User: An aspartate on one of the target's helices meets two arginines and a tyrosine from this nanobody. The target is a nucleotidyltransferase domain-containing protein from Methanomicrobiales.

Target sequence: MDLLTPHSLSPAEKDVILHKITCYFFKKNEIIAGVLFGSFAEGTFRDIDIGLVLDNSFNPPRYYEQRLERELSNLIHFPLDIRVLNTAPLRFVYQVLKKQKVIFCSNQNAFSSFESRILREYLDYSYYLNRYRRELVGII

Starting nanobody: QVQLVESGGGLVQAEGSLRLSCLVSGDIFGIAVGGWYRQAPGKQREFVARILPSGSTDYADSVRGRFTISKDNSKKTLYLQMGSLQPEDTAVYYCRLAGDDPYWGQGTQVTVSS

This is the structural model for those sequences.
């Protein structure tokens, strides 16, 4: 597998990859949802970018993302970039969820709750920042 | 074993509508990526739409906004609702399930007259 050269797959080949990814994540009880982002869905790609939403009660071990990347890469023969969204920076998570394609969801209520929380936190952060800036301008 | 049987094809006038159905036998339906492909005479088979186990959908640019893929898990059936049909949509339409092995239907002819 050539990590430096972009890969080009037919839509039918991408369907098989998506099925294998779904089966892999379905077997992991801690995973609430998998979200595809990046260039895999659009055309050529170097790796497959996946955001994971985990059960709130699960504390991922050290190197959890790397272990999943290795195991899944052995199954599908393409490199992956797997990111746990529960603890990722808020702005990154918001952008992933905004343009997302959900490939797997085992608990729709938990996923919807996660989405709602991220949106609320992001809008609160943005509102606070804008109000603070307006107050600074008003002092001048 | 998995079998896919398409139905709903036929002759329709431009700007008309058709709904294609694909009945799936076997228990892979819920975890497979479902899709529709088409092949016009003298052309390669091309992607039309896919639906993921999550329900998320994806469309070729040429059909986006006109076609809708859906599924009914209880009936193990994929659908393709085709609207605003044009003569360029004339093709044999194939349903597909992507499992460990890919499964294809036999195809159903759609002909759009001008």
């Amino acid at each position: 597998m050539d990590l430096l050269t972009p890969h080009s797959l037919s839509p039918a080949e991408k369907d098989v990859i998506l099925h294998k990814i779904t089966c892999y994540f379905f077997k992991k009880n801690e995973i609430i949802a998998g979200v595809l982002f990046g260039s895999f869905a659009e055309g050529t790609f170097r790796d497959i970018d996946i955001g994971l939403v985990l059960d709130n009660s699960f504390n991922p071990p050290r190197y959890y993302e790397q272990r999943l990347e290795r195991e899944l890469s052995n199954l599908i023969h393409f490199p992956l970039d797997i990111r746990v969204l529960n603890t990722a920076p808020l702005r990154f998570v918001y952008q992933v969820l905004k343009k997302q394609k959900v490939i797997f969801c085992s608990n729709q209520n938990a996923f919807s709750s996660f989405e709602s929380r991220i949106l609320r936190e992001y809008l609160d952060y943005s509102y606070y920042l804008n109000r603070y800036r307006r107050e600074l301008v008003g002092i001048i | 074993q998995v079998q896919l049987v398409e139905s709903g094809g036929g002759l329709v006038q431009a700007e008309g509508s058709l709904r294609l159905s694909c009945l799936v036998s076997g228990d892979i339906f819920g975890i497979a990526v479902g899709g529709w492909y088409r092949q016009a005479p003298g052309k390669q088979r091309e992607f039309v739409a896919r639906i993921l186990p999550s329900g998320s959908t994806d469309y070729a640019d040429s059909v986006r906004g006109r076609f809708t893929i859906s599924k009914d898990n209880s009936k193990k059936t994929l659908y393709l609702q085709m609207g605003s049909l044009q003569p360029e949509d004339t093709a044999v339409y194939y349903c597909r399930l992507a499992g460990d092995d890919p499964y294809w239907g036999q195809g159903t002819q759609v002909t759009v007259s001008s």

How does the nanobody sit?

Reply: It covers that aspartate, D15, and the surrounding helix, while CDR2 reaches a strand at target K101 to I103. Numbering is sequential along each chain, with no antibody scheme. All structures and binding effects here are computed estimates that experiments would have to confirm.

Replaced residues are always the binder's, and their contacts the target's. Each mutant is built on and compared with the incumbent, the best design so far.

User: Take S56->D + R96->H. S56 in CDR2 hydrogen-bonds to V102's backbone; R96 in CDR3 contacts A12 and salt-bridges D15. Mutant and starting design are predicted to bind about equally: true or false?

Reply: False; the mutant is predicted to bind better and becomes the incumbent. D56 keeps the hydrogen bond and adds packing on V102, while H96 only packs on A12. Binder D100 gains a hydrogen bond to H19, but binder D58 loses its salt bridge to K101. With two salt bridges gone, the contacts don't readily explain the gain.

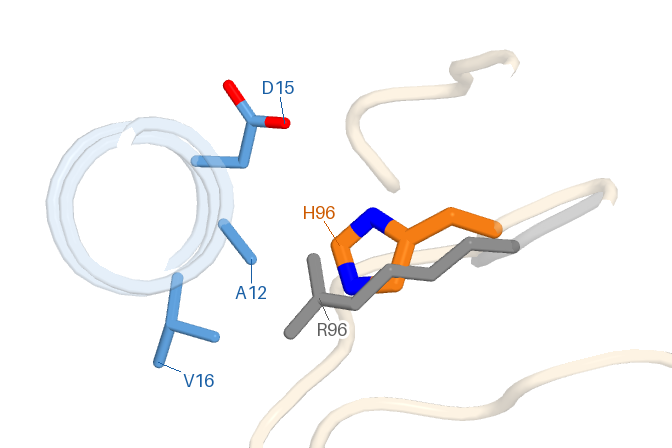
R96->H near A12, D15 and V16, with the old side chain gray, the new one orange and target residues blue. The close-ups each come from a single predicted structure, whose polar contacts are dashed; a bond that most other predictions lack is treated as absent in the text.

User: Say we make P53->L + D100->Y. P53 in CDR2 rests on T22, and D100 in CDR3 bonds to H19. Predicted gain, loss or no real change?

Reply: A large loss, with no reliable binding pose. Leucine may loosen a turn that proline holds, or tyrosine may crowd the helix.

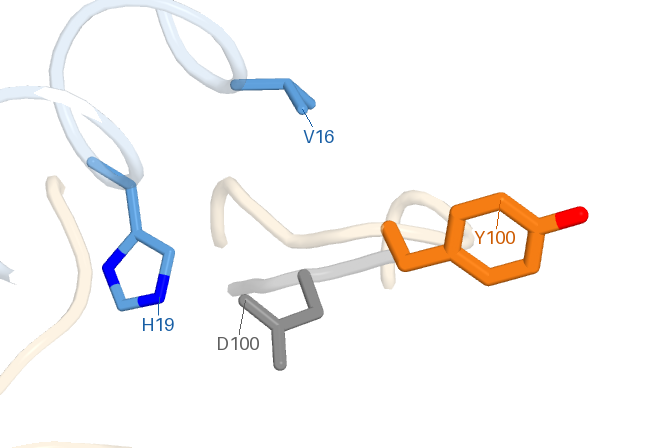
D100->Y overlaid on the incumbent's pose, near V16 and H19.

User: Would predictions prefer R50->T + D58->E? In CDR2, R50 salt-bridges D15 and bonds to P11's backbone; D58 grazes A41.

Reply: No, they strongly prefer the incumbent, and the mutant finds no convincing pose. Threonine is short and neutral, so D15 probably loses its remaining positive partner.

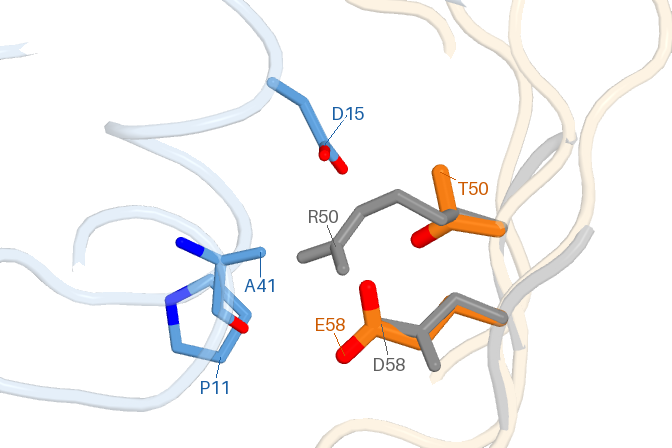
R50->T + D58->E overlaid on the incumbent's pose, near P11, D15 and A41.

User: R50->S + D56->P changes that same arginine and the aspartate bonded to V102. True or false: predicted binding stays about equal?

Reply: False; it is far worse, with no dependable pose. Serine cannot form the salt bridge, and proline, lacking a backbone NH, may disturb pairing with the strand.

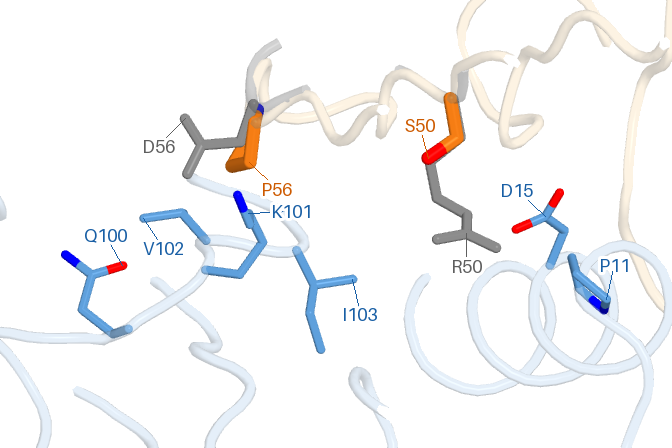
R50->S + D56->P overlaid on the incumbent's pose, near D15 and V102.

User: Suppose we try V33->H + P53->H. V33 in CDR1 lies against D15 and L18, and P53 against T22. Expected gain, loss or neither?

Reply: A large loss, and the placement is uncertain. A polar ring may fit poorly where compact valine meets the helix, though losing the proline could also matter.

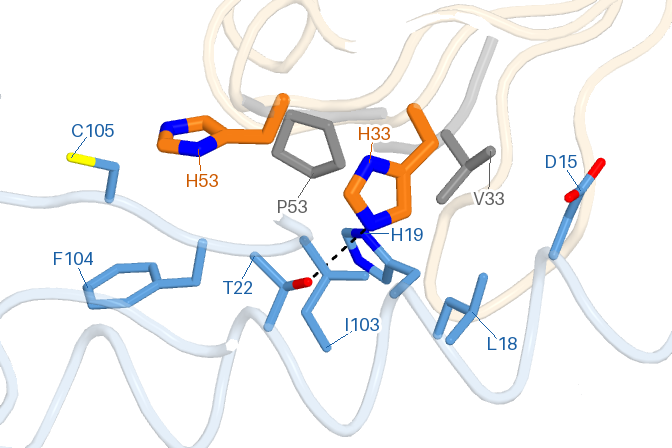
V33->H + P53->H near D15, L18, H19 and T22.

User: Would S54->W + T57->N be preferred? In CDR2, S54 bonds to the backbones of V102 and I103 and touches F104; T57's backbone bonds to K101.

Reply: Yes, it is predicted to bind better and becomes the incumbent, keeping D56 and H96. W54 packs against T22, C23, F26 and F104 and forms a backbone hydrogen bond with C105, while N57 makes no lasting contact. Binder I31 now reaches C23 and R50 reaches L18, although the P53–T22 contact and D100–H19 bond disappear. The large ring plausibly covers a hydrophobic patch between helix and strand, but no mutant separates the two replacements.

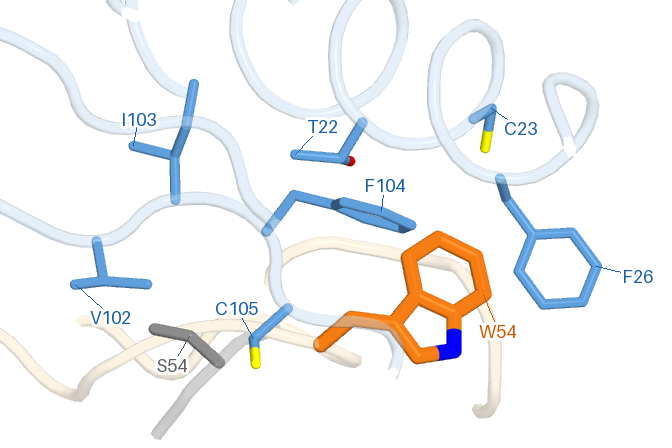
S54->W near T22, C23, F26, F104 and C105.

User: Consider V33->D + D100->W. V33 now touches D15, L18 and H19, while D100 only skims V16, H19 and K20. Is it true that predicted binding is about equal?

Reply: No, it is far worse, and no clear pose emerges. Aspartate would put a negative charge beside D15 and give up nonpolar packing; tryptophan's bulk may add to the trouble.

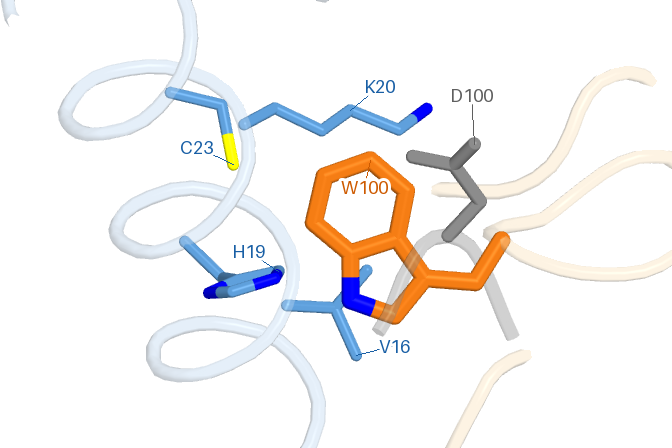
D100->W near V16, H19, K20 and C23.

User: Say we introduce L52->V + A98->W. L52 in CDR2 spans L18 and I103; A98 in CDR3 sits against D15 and V16. Which way does predicted binding move?

Reply: Sharply down, without a trustworthy pose. Valine may be too short to join helix and strand, and tryptophan too large for alanine's space.

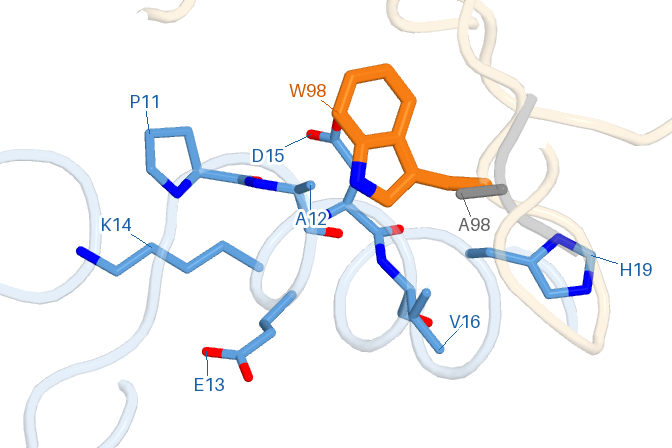
A98->W overlaid on the incumbent's pose, near D15, V16 and H19.

User: Would R50->W + D56->L be favored? R50 pairs with D15 and packs on L18; D56 lies on V102, bonded backbone to backbone.

Reply: No, the incumbent is predicted to bind far better, and the mutant has no settled pose. Leucine could in principle keep a backbone bond, so the missing positive charge is the likelier cause.

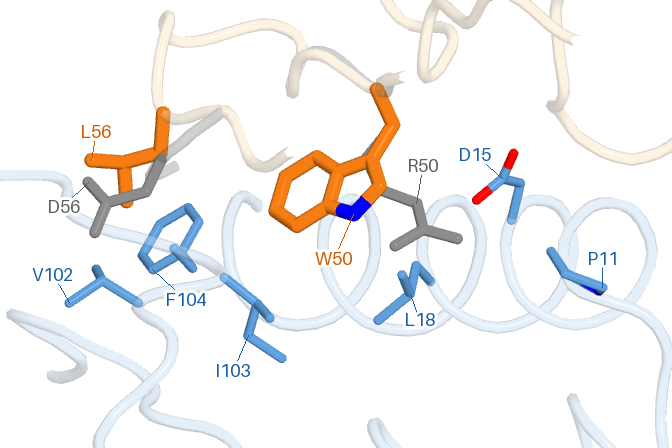
R50->W + D56->L overlaid on the incumbent's pose, near D15, L18 and V102.

User: Take G55->T + H96->Y. G55 in CDR2 brushes V102 to F104; H96 now packs on A12 and D15 and hydrogen-bonds to D15. About equal in predicted binding, true or false?

Reply: False; it is far worse and cannot be placed reliably. The turn may need glycine's flexibility, or tyrosine may be too long to bond as histidine does.

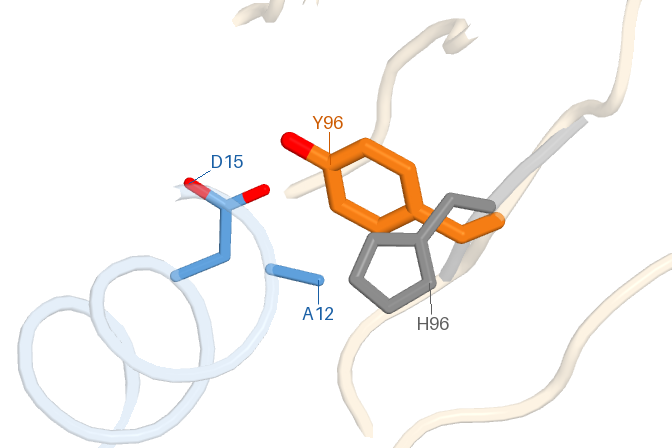
H96->Y overlaid on the incumbent's pose, near A12 and D15.

User: Suppose we make D56->E + D58->E. D56 contacts V102, and D58 again salt-bridges K101. Predicted gain, loss or no real change?

Reply: A loss, though the mutant still docks. E56 keeps the V102 contacts, and E58 keeps the salt bridge and adds packing on K101. These contacts don't explain the drop; longer, more flexible side chains may cost more to hold still.

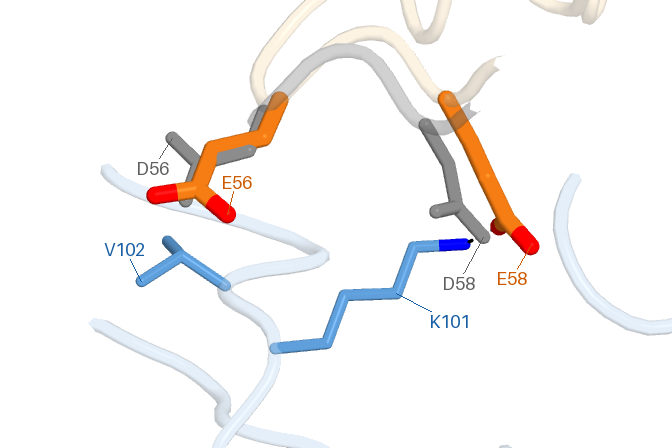
D56->E + D58->E near K101 and V102.

User: Would predictions favor A98->G + G99->H? A98 packs on D15 and V16, while neighboring G99 hardly reaches V16 and H19.

Reply: No, the incumbent wins by a wide margin, and the mutant's pose is unresolved. Glycine removes a packing methyl, and histidine may crowd CDR3 against the helix.

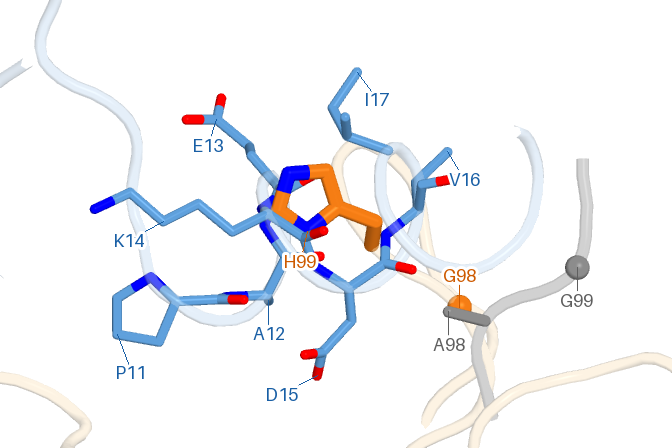
A98->G + G99->H overlaid on the incumbent's pose, near D15 and V16.

User: A98->I + G99->L puts branched hydrophobic side chains at those same helix contacts. True or false: predicted binding is about equal?

Reply: False; it is far worse, with no credible pose. This stretch of loop probably lies too close to the helix for added bulk.

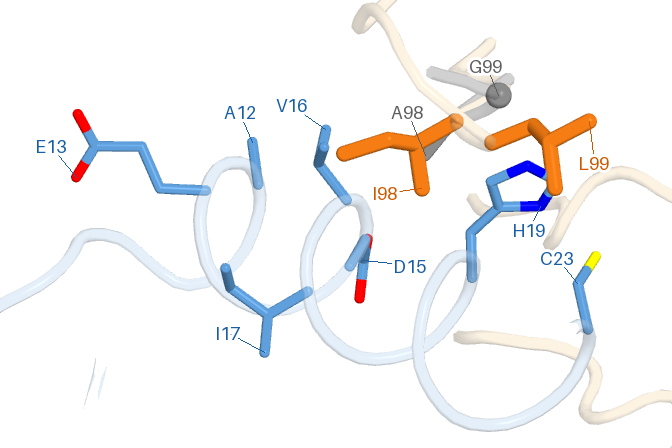
A98->I + G99->L overlaid on the incumbent's pose, near D15, V16 and H19.

User: Say we try L52->K + D56->I, where L52 touches L18 and I103, and D56 touches V102. Expected gain, loss or neither?

Reply: A large loss, leaving no firm pose. Lysine would bring a charge between two hydrophobic residues, and isoleucine may not suit the turn.

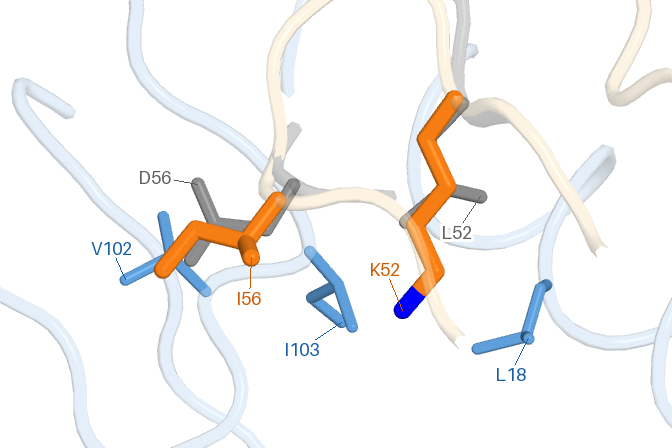
L52->K + D56->I overlaid on the incumbent's pose, near L18, V102 and I103.

User: Would V33->Y + L52->E be preferred? Both original residues pack on L18, with V33 also against D15 and H19, and L52 against I103.

Reply: No, the incumbent is predicted to bind far better; the mutant's placement is doubtful. Tyrosine may overfill valine's space, and glutamate would be costly to bury.

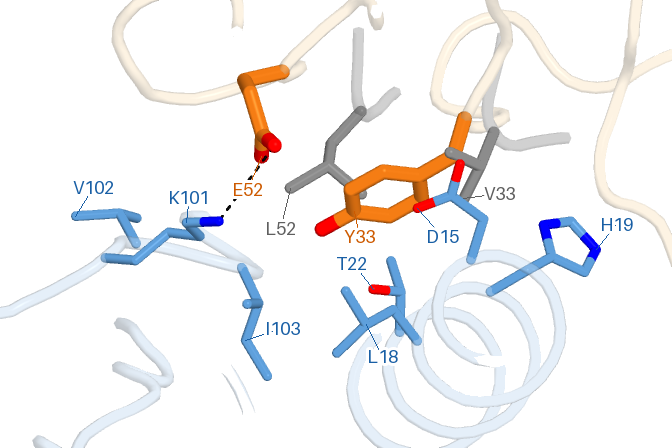
V33->Y + L52->E near L18, H19 and I103.

User: Consider L52->P + G55->K, changing the leucine on L18 and I103 and the glycine skirting the strand. Predicted binding is about equal: true or false?

Reply: False; it is far worse, again without a reliable pose. Proline lacks leucine's reach, and either replacement could distort CDR2.

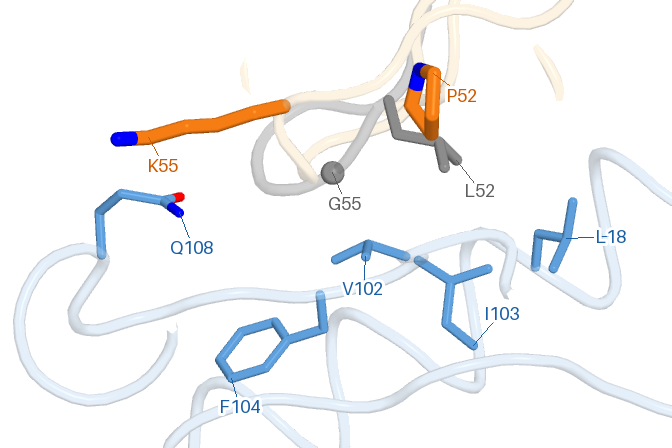
L52->P + G55->K overlaid on the incumbent's pose, near L18, V102 and I103.

User: Which design is best overall, and what does this target want?

Reply: The best carries S54->W + S56->D + T57->N + R96->H. It has a confidently modelled interface and is predicted to bind far better than the start.

Its sequence: QVQLVESGGGLVQAEGSLRLSCLVSGDIFGIAVGGWYRQAPGKQREFVARILPWGDNDYADSVRGRFTISKDNSKKTLYLQMGSLQPEDTAVYYCHLAGDDPYWGQGTQVTVSS

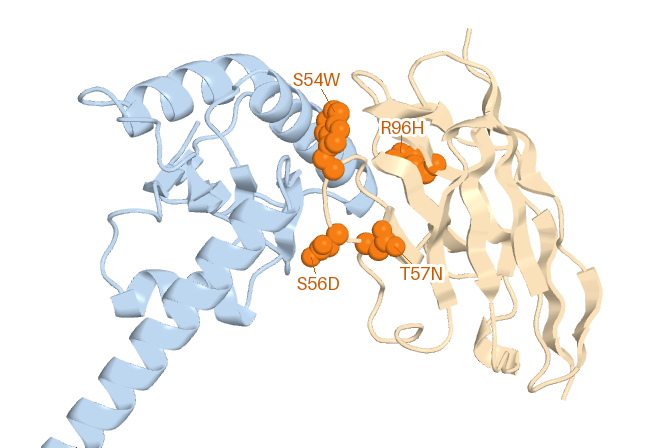
The final complex, with the target pale blue, the binder pale orange and side chains differing from the start as orange spheres.

Predictions favor surrounding target D15 with a positive charge from binder R50 and hydrogen bonds from Y37 and H96. Binder framework residues Y37 and F47 cover target P11, while compact V33 and A98 fit against the helix. They also favor leucine at binder 52, joining target L18 and I103, and tryptophan at 54, covering target C23, F26 and F104. Along the strand, aspartates at binder 56 and 58 meet target V102 and K101 and are preferred to a pair of glutamates.

They disfavor mutants that remove R50, put charge at binder 33 or 52, add bulk at 98 to 100, or replace P53 or G55. Because replacements always come in pairs, each single-position preference remains an inference.